Researcher: The target is a bacterial DUF86 domain-containing protein.

Target sequence: MSKHDYRVTLRQIEEYAGRAQEICAGKTLDELVGDWQATLALERALEILGEAVKRLPNDLRNRYTQVEWRAIAGMRDRLIHGYDSIKHEILWNAVHEQLPTLQVTIQQMLDDLESDDTR

Starting binder: SVELVRYIVKKAKRENPLLSLGVAIALQVYLDENGGLAVDDLDVFASDVADHLADVLSSDDDLGDDDRKLIAAMAAEGRRIVKEGAEEFLAQQ

Predicted starting complex, target first:
């Protein structure tokens, strides 16, 4: 995949990480768990995010070791039929603890690709 | 059993934050398969969770030898955290 193809994937990751954060914004964990529409939206956003992460090459992801790429990629698929109280807590914690670093890292990757193109 | 999961995940966050999500997912998968955390042997428990952790971390296609070594090292560190965390939690009960 060319560097330009990765930009589309990186922007999709950025978009759906942002959507996951918006779904959780202003809610406690208990409020999220009690809102079945928000929980379904969060699960779908994180599924799309995880699939997009899988489309990034391993050697690209390995250059940015501050992100748990492999866990993020597998998170939603492994939790589809999970024990509900723990499942939503894991997803909630991922939004608050992993996604901010992911978003900063995605922007750095996009910046690095632009620098490589202008060489 | 939920409190045990939370304790272990908190330990992972303190000691190796880059394993915390993977450990949480592996613990959840363990719960789903075993119907709980009735732990008779902490070595078996930790090894089973570590196997799930390795599986979670192997979600990618086309893993090379270096990737497999990294995943094995991460699973071994995850095993240590899970075993020590369970020991600490049970000692406090």
């Amino acid at each position: 995949m060319s560097k330009h193809d990765y930009r589309v994937t990186l922007r999709q990751i950025e978009e759906y990480a942002g959507r996951a954060q918006e779904i959780c914004a202003g809610k406690t964990l208990d409020e999220l768990v009690g809102d079945w529409q928000a929980t379904l939206a969060l699960e779908r956003a994180l599924e799309i995010l995880g699939e997009a992460v899988k489309r990034l090459p391993n050697d690209l992801r390995n250059r940015y070791t501050q992100v748990e790429w492999r866990a993020i990629a597998g998170m939603r698929d492994r939790l589809i039929h999970g024990y509900d109280s723990i499942k939503h807590e894991i997803l909630w914690n991922a939004v608050h603890e992993q996604l901010p670093t992911l978003q900063v890292t995605i922007q750095q990757m996009l910046d690095d690709l632009e620098s490589d193109d202008t060489r | 059993s939920v409190e045990l999961v939370r304790y272990i995940v908190k330990k992972a966050k303190r000691e190796n934050p880059l394993l915390s999500l993977g450990v949480a997912i592996a613990l959840q998968v363990y719960l789903d398969e075993n119907g709980g955390l009735a732990v008779d042997d902490l070595d078996v428990f930790a090894s089973d969770v570590a196997d799930h952790l390795a599986d979670v971390l192997s979600s990618d296609d086309d893993l090379g030898d270096d990737d497999r070594k990294l995943i094995a090292a991460m699973a071994a560190e995850g095993r240590r955290i899970v075993k020590e965390g369970a020991e600490e939690f049970l000692a406090q009960q």

Modeller: All structures and binding effects here are computed, not measured.

Researcher: The first trial edits binder serine 20 to glutamine and leucine 70 to glutamate. Ser20 grazes target Glu68 and Gln98, and Leu70 grazes target Arg70. What happens?

Modeller: The pair is predicted to improve binding, and both carry forward. Gln20 hydrogen-bonds to target Glu97 and Gln98, while Glu70 forms a salt bridge with Arg70. Added reach and complementary charge could each help.

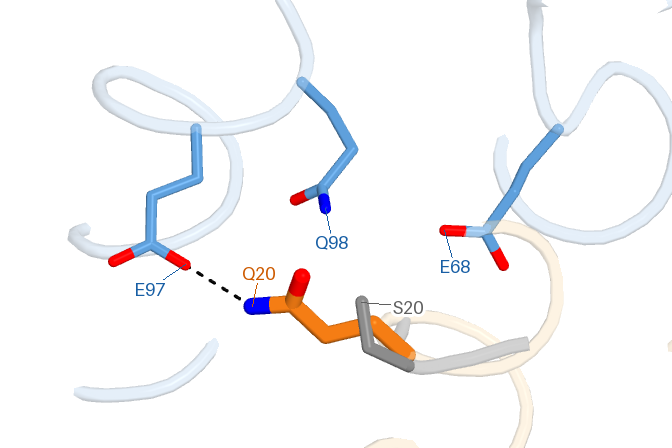
Serine 20 to glutamine near target Glu68, Glu97 and Gln98, with the old side chain gray, the new orange and target residues blue. Throughout, dashed lines are the polar contacts of just the one model drawn; the discussion ignores those that don't recur across predictions.

Researcher: What about leucine 18 to phenylalanine, leucine 19 to asparagine and leucine 21 to phenylalanine? Leu18 rests on target Gln66 and Glu68, Leu19 brushes Glu68, and Leu21 nestles against Ala71, Ile72, Met75 and Gln98.

Modeller: This scores below the best design so far. Phe21 also reaches target Ile90 and Ala94, but Phe18 loses Glu68 and binder Gln20 loses its bond to Glu97. The rings may displace useful contacts.

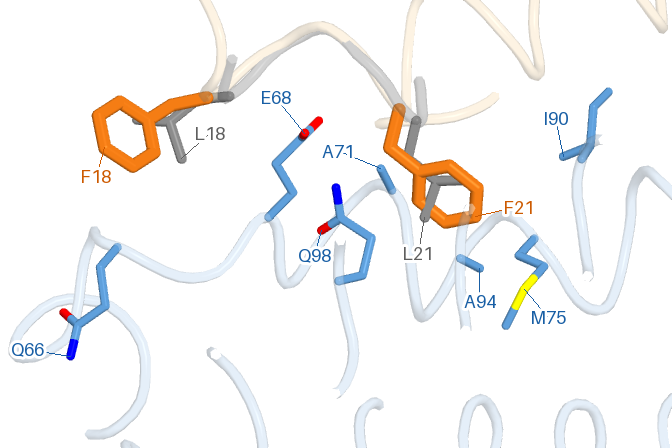
Leucines 18 and 21 to phenylalanine, with target Gln66, Ala71 and Met75.

Researcher: Next come alanine 24 to glycine, isoleucine 25 to leucine and methionine 74 to lysine. Ala24 touches target Ile90, Ile25 touches Met75 and Arg78, and Met74 has no steady partner.

Modeller: Binding is predicted to improve, so all three stay. Leu25 bridges target Met75 and Ile90, perhaps using room that Gly24 frees. The gain comes despite Lys74 sitting near the like charge of target Arg70.

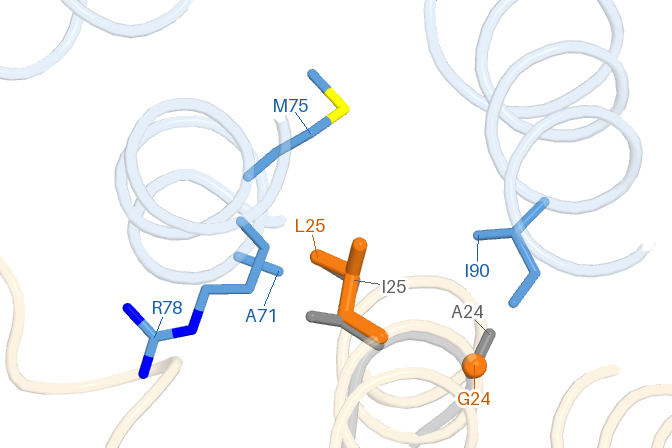
Isoleucine 25 to leucine and alanine 24 to glycine, beside target Met75 and Ile90.

Researcher: And glutamine 20 to tyrosine, leucine 21 to phenylalanine and glutamate 70 to isoleucine? These residues meet target Glu97 and Gln98, the Ala71–Ile72–Met75 patch, and Arg70, respectively.

Modeller: They score far below the best design so far. Tyr20 keeps the hydrogen bonds, but Phe21 loses target Ile72 and its backbone bond to Glu68, and Ile70 cannot form a salt bridge. Poorer seating and lost charge pairing may both matter.

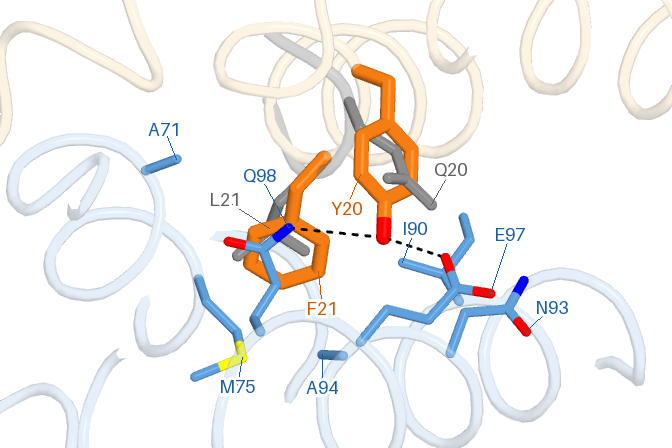
Leucine 21 to phenylalanine and glutamine 20 to tyrosine, with target Met75, Glu97 and Gln98.

Researcher: How do arginine 6 to threonine and glutamine 28 to phenylalanine fare? Arg6 has a salt bridge to target Glu89, and Gln28 leans on Lys87.

Modeller: The score is about level, so neither is kept. Thr6 hydrogen-bonds to Glu89, and Phe28 adds target His81 and Ile86. The extra packing might offset the lost salt bridge.

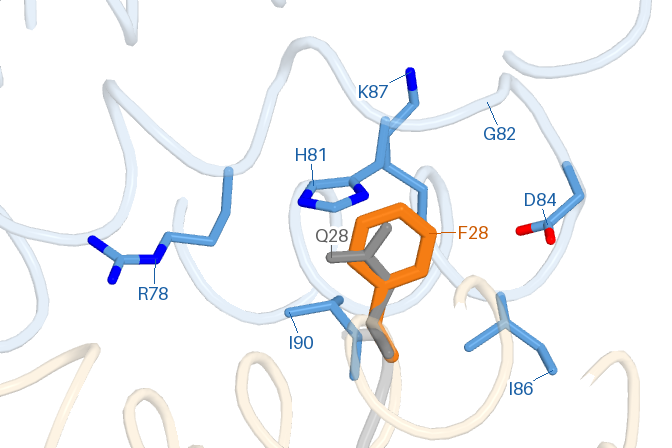
Glutamine 28 to phenylalanine, near target His81, Ile86 and Lys87.

Researcher: Suppose glutamine 28 to phenylalanine comes with aspartate 67 to glutamate instead. Asp67 forms a salt bridge with target Arg70.

Modeller: Predicted binding hardly changes, and the edits are dropped. Phe28 makes the same contacts, while binder Glu67 and Glu70 both lack salt bridges to Arg70. The ring seems tolerated, with no clear benefit.

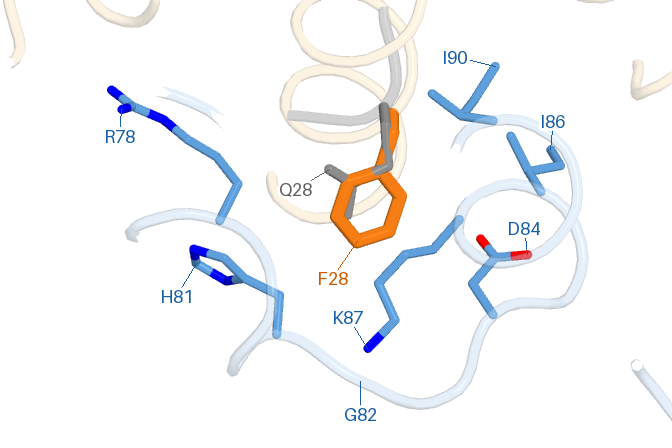
Glutamine 28 to phenylalanine, with target His81, Ile86 and Lys87.

Researcher: Now take leucine 18 to valine, serine 59 to aspartate and isoleucine 71 to glutamate. Leu18 touches target Gln66 and Val67, Ser59 has a backbone bond with Lys54, and Ile71 lies against Arg70.

Modeller: Together they are predicted to impair binding sharply. Asp59 and Glu71 form salt bridges with target Arg78 and Arg70, but Val18 loses Val67, and binder Leu57 leaves Arg70 and Ala71. The charge pairs apparently cannot replace that packing.

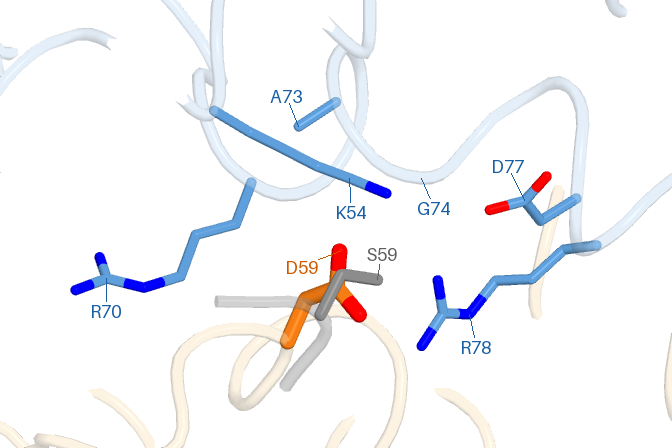
Serine 59 to aspartate, among target Lys54, Asp77 and Arg78.

Researcher: What of leucine 19 to phenylalanine, glutamine 20 to arginine and leucine 21 to glycine? Leu19 skims target Glu68, Gln20 bonds to Glu97 and Gln98, and Leu21 covers Ala71, Ile72 and Met75.

Modeller: The result falls far below the best design so far. Arg20 gains a salt bridge with Glu97, but Gly21 has no side chain to cover the hydrophobic patch, which is the likely cost.

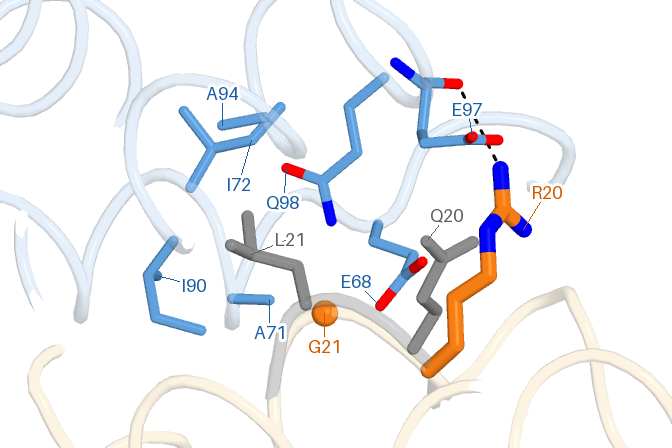
Leucine 21 to glycine and glutamine 20 to arginine, with target Ala71, Ile72 and Glu97.

Researcher: Consider leucine 31 to isoleucine, aspartate 32 to glutamine and aspartate 62 to glycine. Leu31 touches target Ile86, Asp32 lies near the like-charged Asp84, and Asp62 grazes Asn58.

Modeller: The score barely moves, and none is kept. Ile31 retains Ile86, Gln32 brushes target His81, and Gly62 has no steady contact. These positions look peripheral.

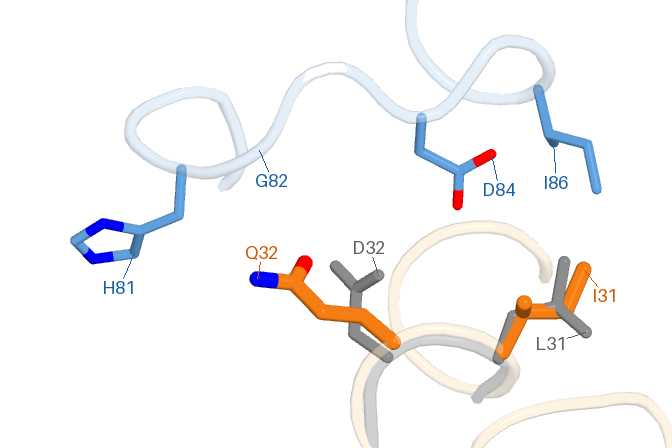
Aspartate 32 to glutamine and leucine 31 to isoleucine, near target His81, Asp84 and Ile86.

Researcher: How about glycine 22 to alanine, valine 29 to aspartate and leucine 37 to tyrosine? Gly22's backbone bonds to target Glu68, Val29 rests on Arg78, and Leu37 has no steady contact.

Modeller: This scores above the best design so far and replaces it. Asp29 keeps the packing on Arg78 and adds a salt bridge, a plausible source of the gain. Ala22 gives up its backbone bond but may steady the helix, and Tyr37 finds no lasting partner.

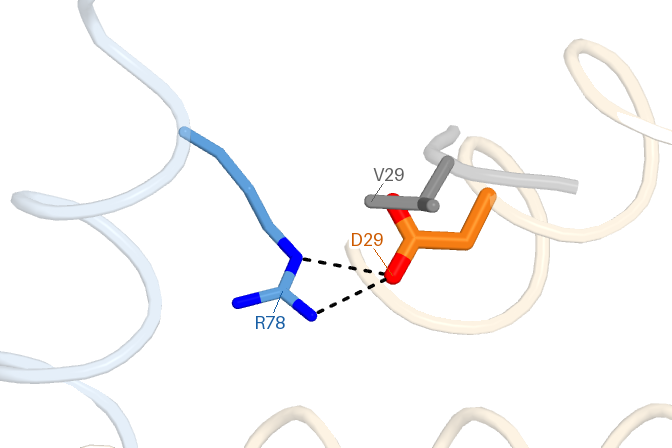
Valine 29 to aspartate, beside target Arg78.

Researcher: Then leucine 18 to glutamine and leucine 25 to tryptophan? Leu18 spans target Gln66, Val67 and Glu68, while Leu25 meets Met75, Arg78 and Ile90.

Modeller: A large loss of binding is predicted. Gln18 holds only Gln66. Trp25 adds target Ala71 and Leu91, but binder Leu21 loses Met75 and Leu57 loses Glu68 and Ala71, suggesting that the ring crowds its neighbours.

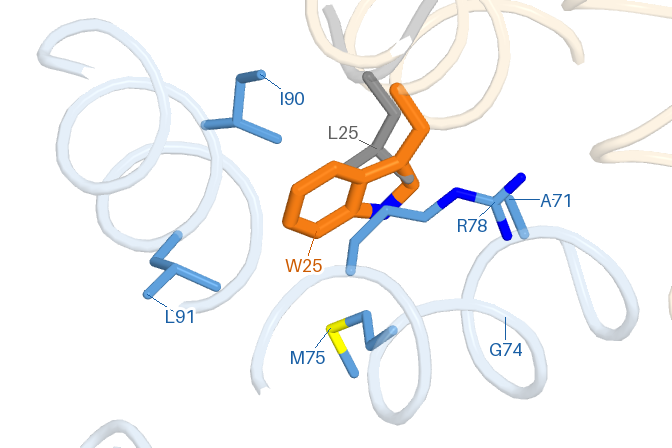
Leucine 25 to tryptophan, among target Ala71, Met75, Ile90 and Leu91.

Researcher: What follows from leucine 57 to isoleucine and glutamate 70 to alanine? Leu57 sits against target Glu68, Arg70 and Ala71, and Glu70 now only brushes Arg70.

Modeller: The pair scores far below the best design so far. Ile57 merely grazes Arg70, Ala70 has no steady contact, and binder Asp67 loses its salt bridge. Isoleucine branches closer to the backbone, which may spoil the fit.

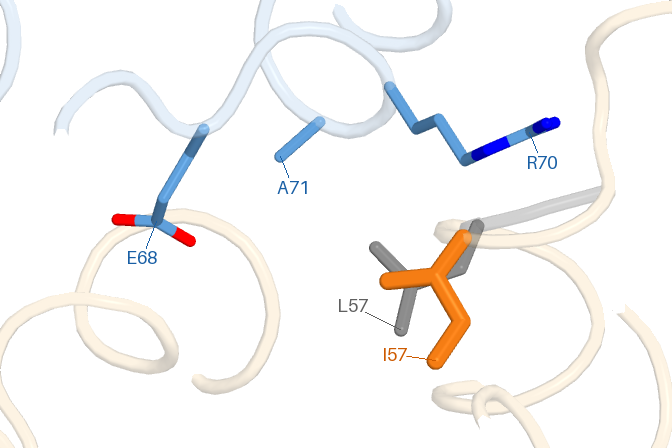
Leucine 57 to isoleucine, with target Glu68, Arg70 and Ala71.

Researcher: Take proline 17 to phenylalanine, leucine 25 to alanine and leucine 57 to tyrosine. Pro17 skims target Gln98, and the leucines hold their patches around Met75 and Arg70.

Modeller: These are predicted to impair binding greatly. The binder shifts, with Phe17 lying across target Ala71, Met75 and Ile90, while Ala25 and Tyr57 scarcely touch the target. One new anchor seems not to make up for two lost.

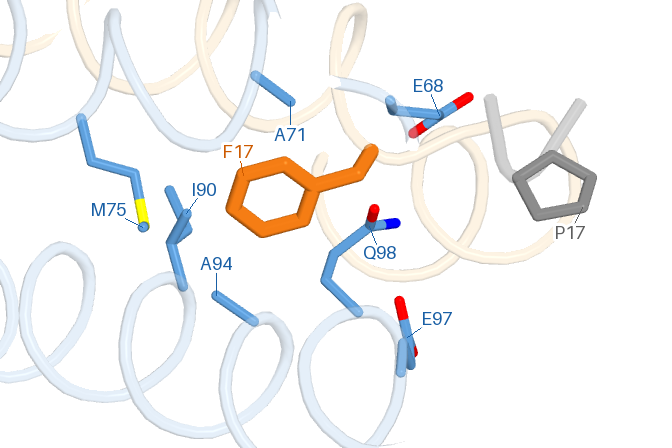
Proline 17 to phenylalanine near target Ala71, Met75 and Ile90, with the old binder laid onto the new pose.

Researcher: And leucine 25 to arginine, aspartate 55 to glycine and serine 59 to threonine? Leu25 meets target Met75, Arg78 and Ile90, Asp55 grazes Arg78, and Ser59 contacts Lys54, Ala73 and Asp77.

Modeller: That lands far below the best design so far. Arg25 bonds to target Gly74's backbone but loses Met75 and Arg78, and Thr59 keeps only Lys54. A charge probably suits Leu25's largely hydrophobic site poorly, and Gly55 may loosen its helix.

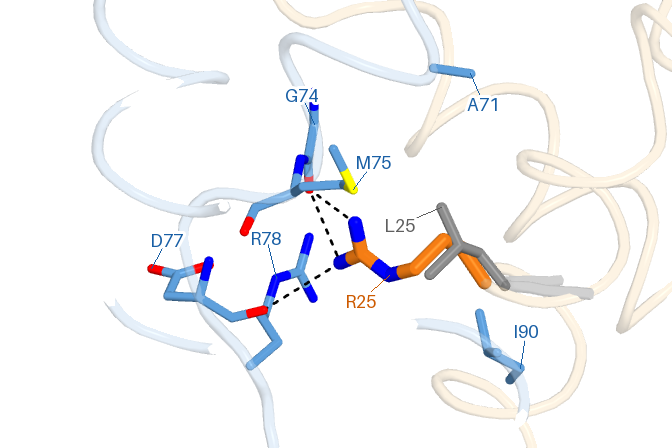
Leucine 25 to arginine, with target Gly74, Met75, Arg78 and Ile90.

Researcher: What about leucine 21 to phenylalanine, leucine 57 to threonine and glutamate 70 to lysine? Both leucines touch target Ala71 and its neighbours, and Glu70 brushes Arg70.

Modeller: The design scores far below the best design so far. Its placement is too uncertain to read contacts from, though disturbing both leucines and putting a positive charge near Arg70 could contribute.

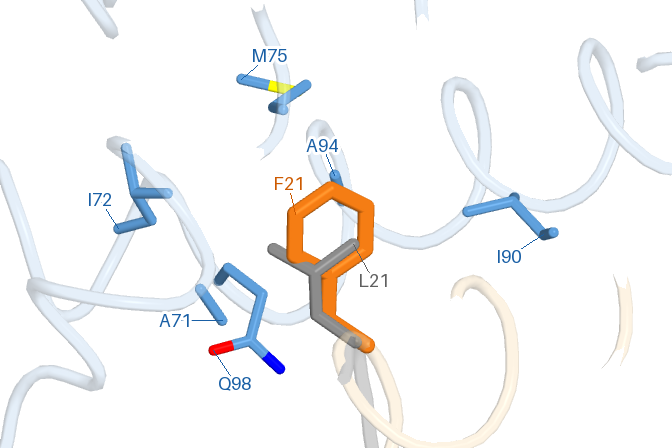
Leucine 21 to phenylalanine, with target Ala71, Ile72 and Met75.

Researcher: Next are glycine 24 to tryptophan, valine 56 to tyrosine and aspartate 60 to glutamate. Gly24 grazes target Ile90, Val56 rests on Arg78, and Asp60 pairs with Arg61.

Modeller: Predicted binding is much impaired. Trp24 reaches target Glu89 and Asn93, Tyr56 bonds to the backbone around Gly74, and Glu60 adds Arg70. Yet binder Val2, Arg6 and Leu25 lose packing, so the added bulk may wedge the surfaces apart.

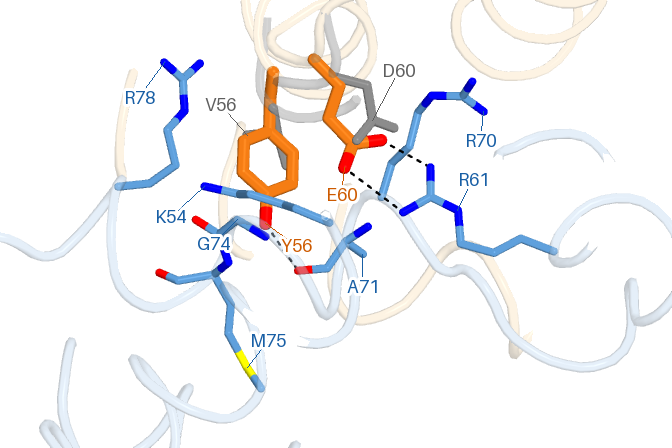
Valine 56 to tyrosine and aspartate 60 to glutamate, with target Arg61, Arg70, Gly74 and Arg78.

Researcher: How do arginine 6 to glutamine, leucine 21 to methionine and aspartate 29 to leucine fare? Arg6 and Asp29 pair with target Glu89 and Arg78, and Leu21 touches Ala71, Ile72, Met75 and Gln98.

Modeller: They score far below the best design so far. Met21 keeps all but Gln98, so the loss of both salt bridges may matter more. Binder Leu25 and Val56 also come away from Arg78.

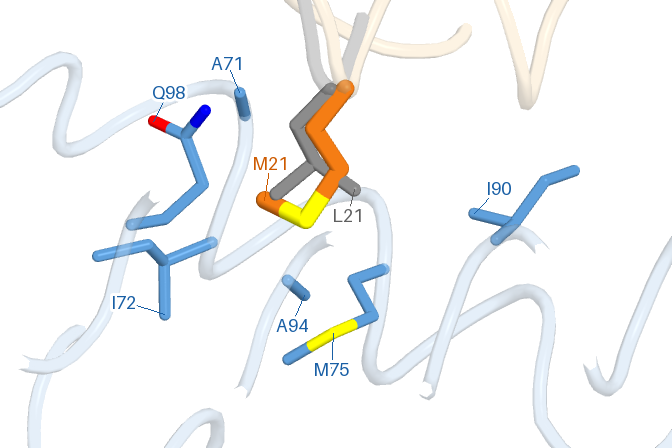
Leucine 21 to methionine, among target Ala71, Ile72, Met75 and Gln98.

Researcher: Which design is best overall?

Modeller: The one from the tenth trial, carrying Gln20, Ala22, Gly24, Leu25, Asp29, Tyr37, Glu70 and Lys74. It scores far above the start, with a confidently predicted interface.

Final sequence: SVELVRYIVKKAKRENPLLQLAVGLALQDYLDENGGYAVDDLDVFASDVADHLADVLSSDDDLGDDDRKEIAAKAAEGRRIVKEGAEEFLAQQ

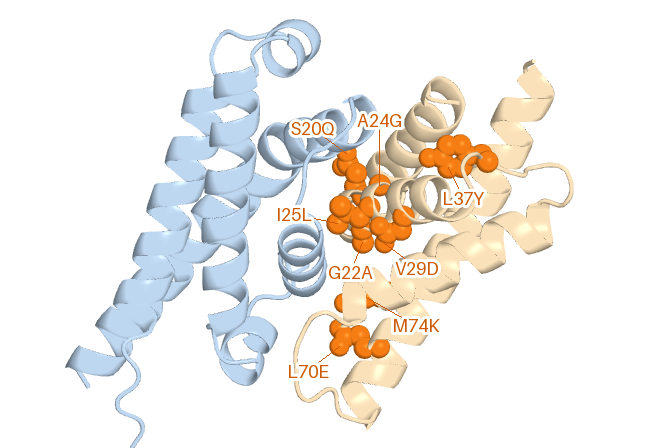
The final complex, with the target pale blue, the binder pale orange and side chains that differ from the start as orange spheres.

Researcher: What does this target want from a binder?

Modeller: Edits always came in groups, so individual roles are inferred. The predictions favor leucines at binder positions 18, 21, 25 and 57. Leu21 and Leu25 cover the hydrophobic surface of target Ala71, Ile72, Met75 and Ile90, while Leu18 and Leu57 pack along the stretch from Gln66 to Ala71.

Around that core, they favor complementary charges: binder Asp29, Asp60 and Asp67 facing target Arg78, Arg61 and Arg70, and binder Arg6, Lys13 and Lys74 facing target Glu89, Glu97 and Glu68. Binder Gln20 and Ser59 supply hydrogen bonds to target Gln98 and Asp77.

They favor keeping binder positions 24 and 56 small and position 70 acidic. Avoid shrinking the core leucines, replacing them with rings or charges, or trading their packing for extra salt bridges.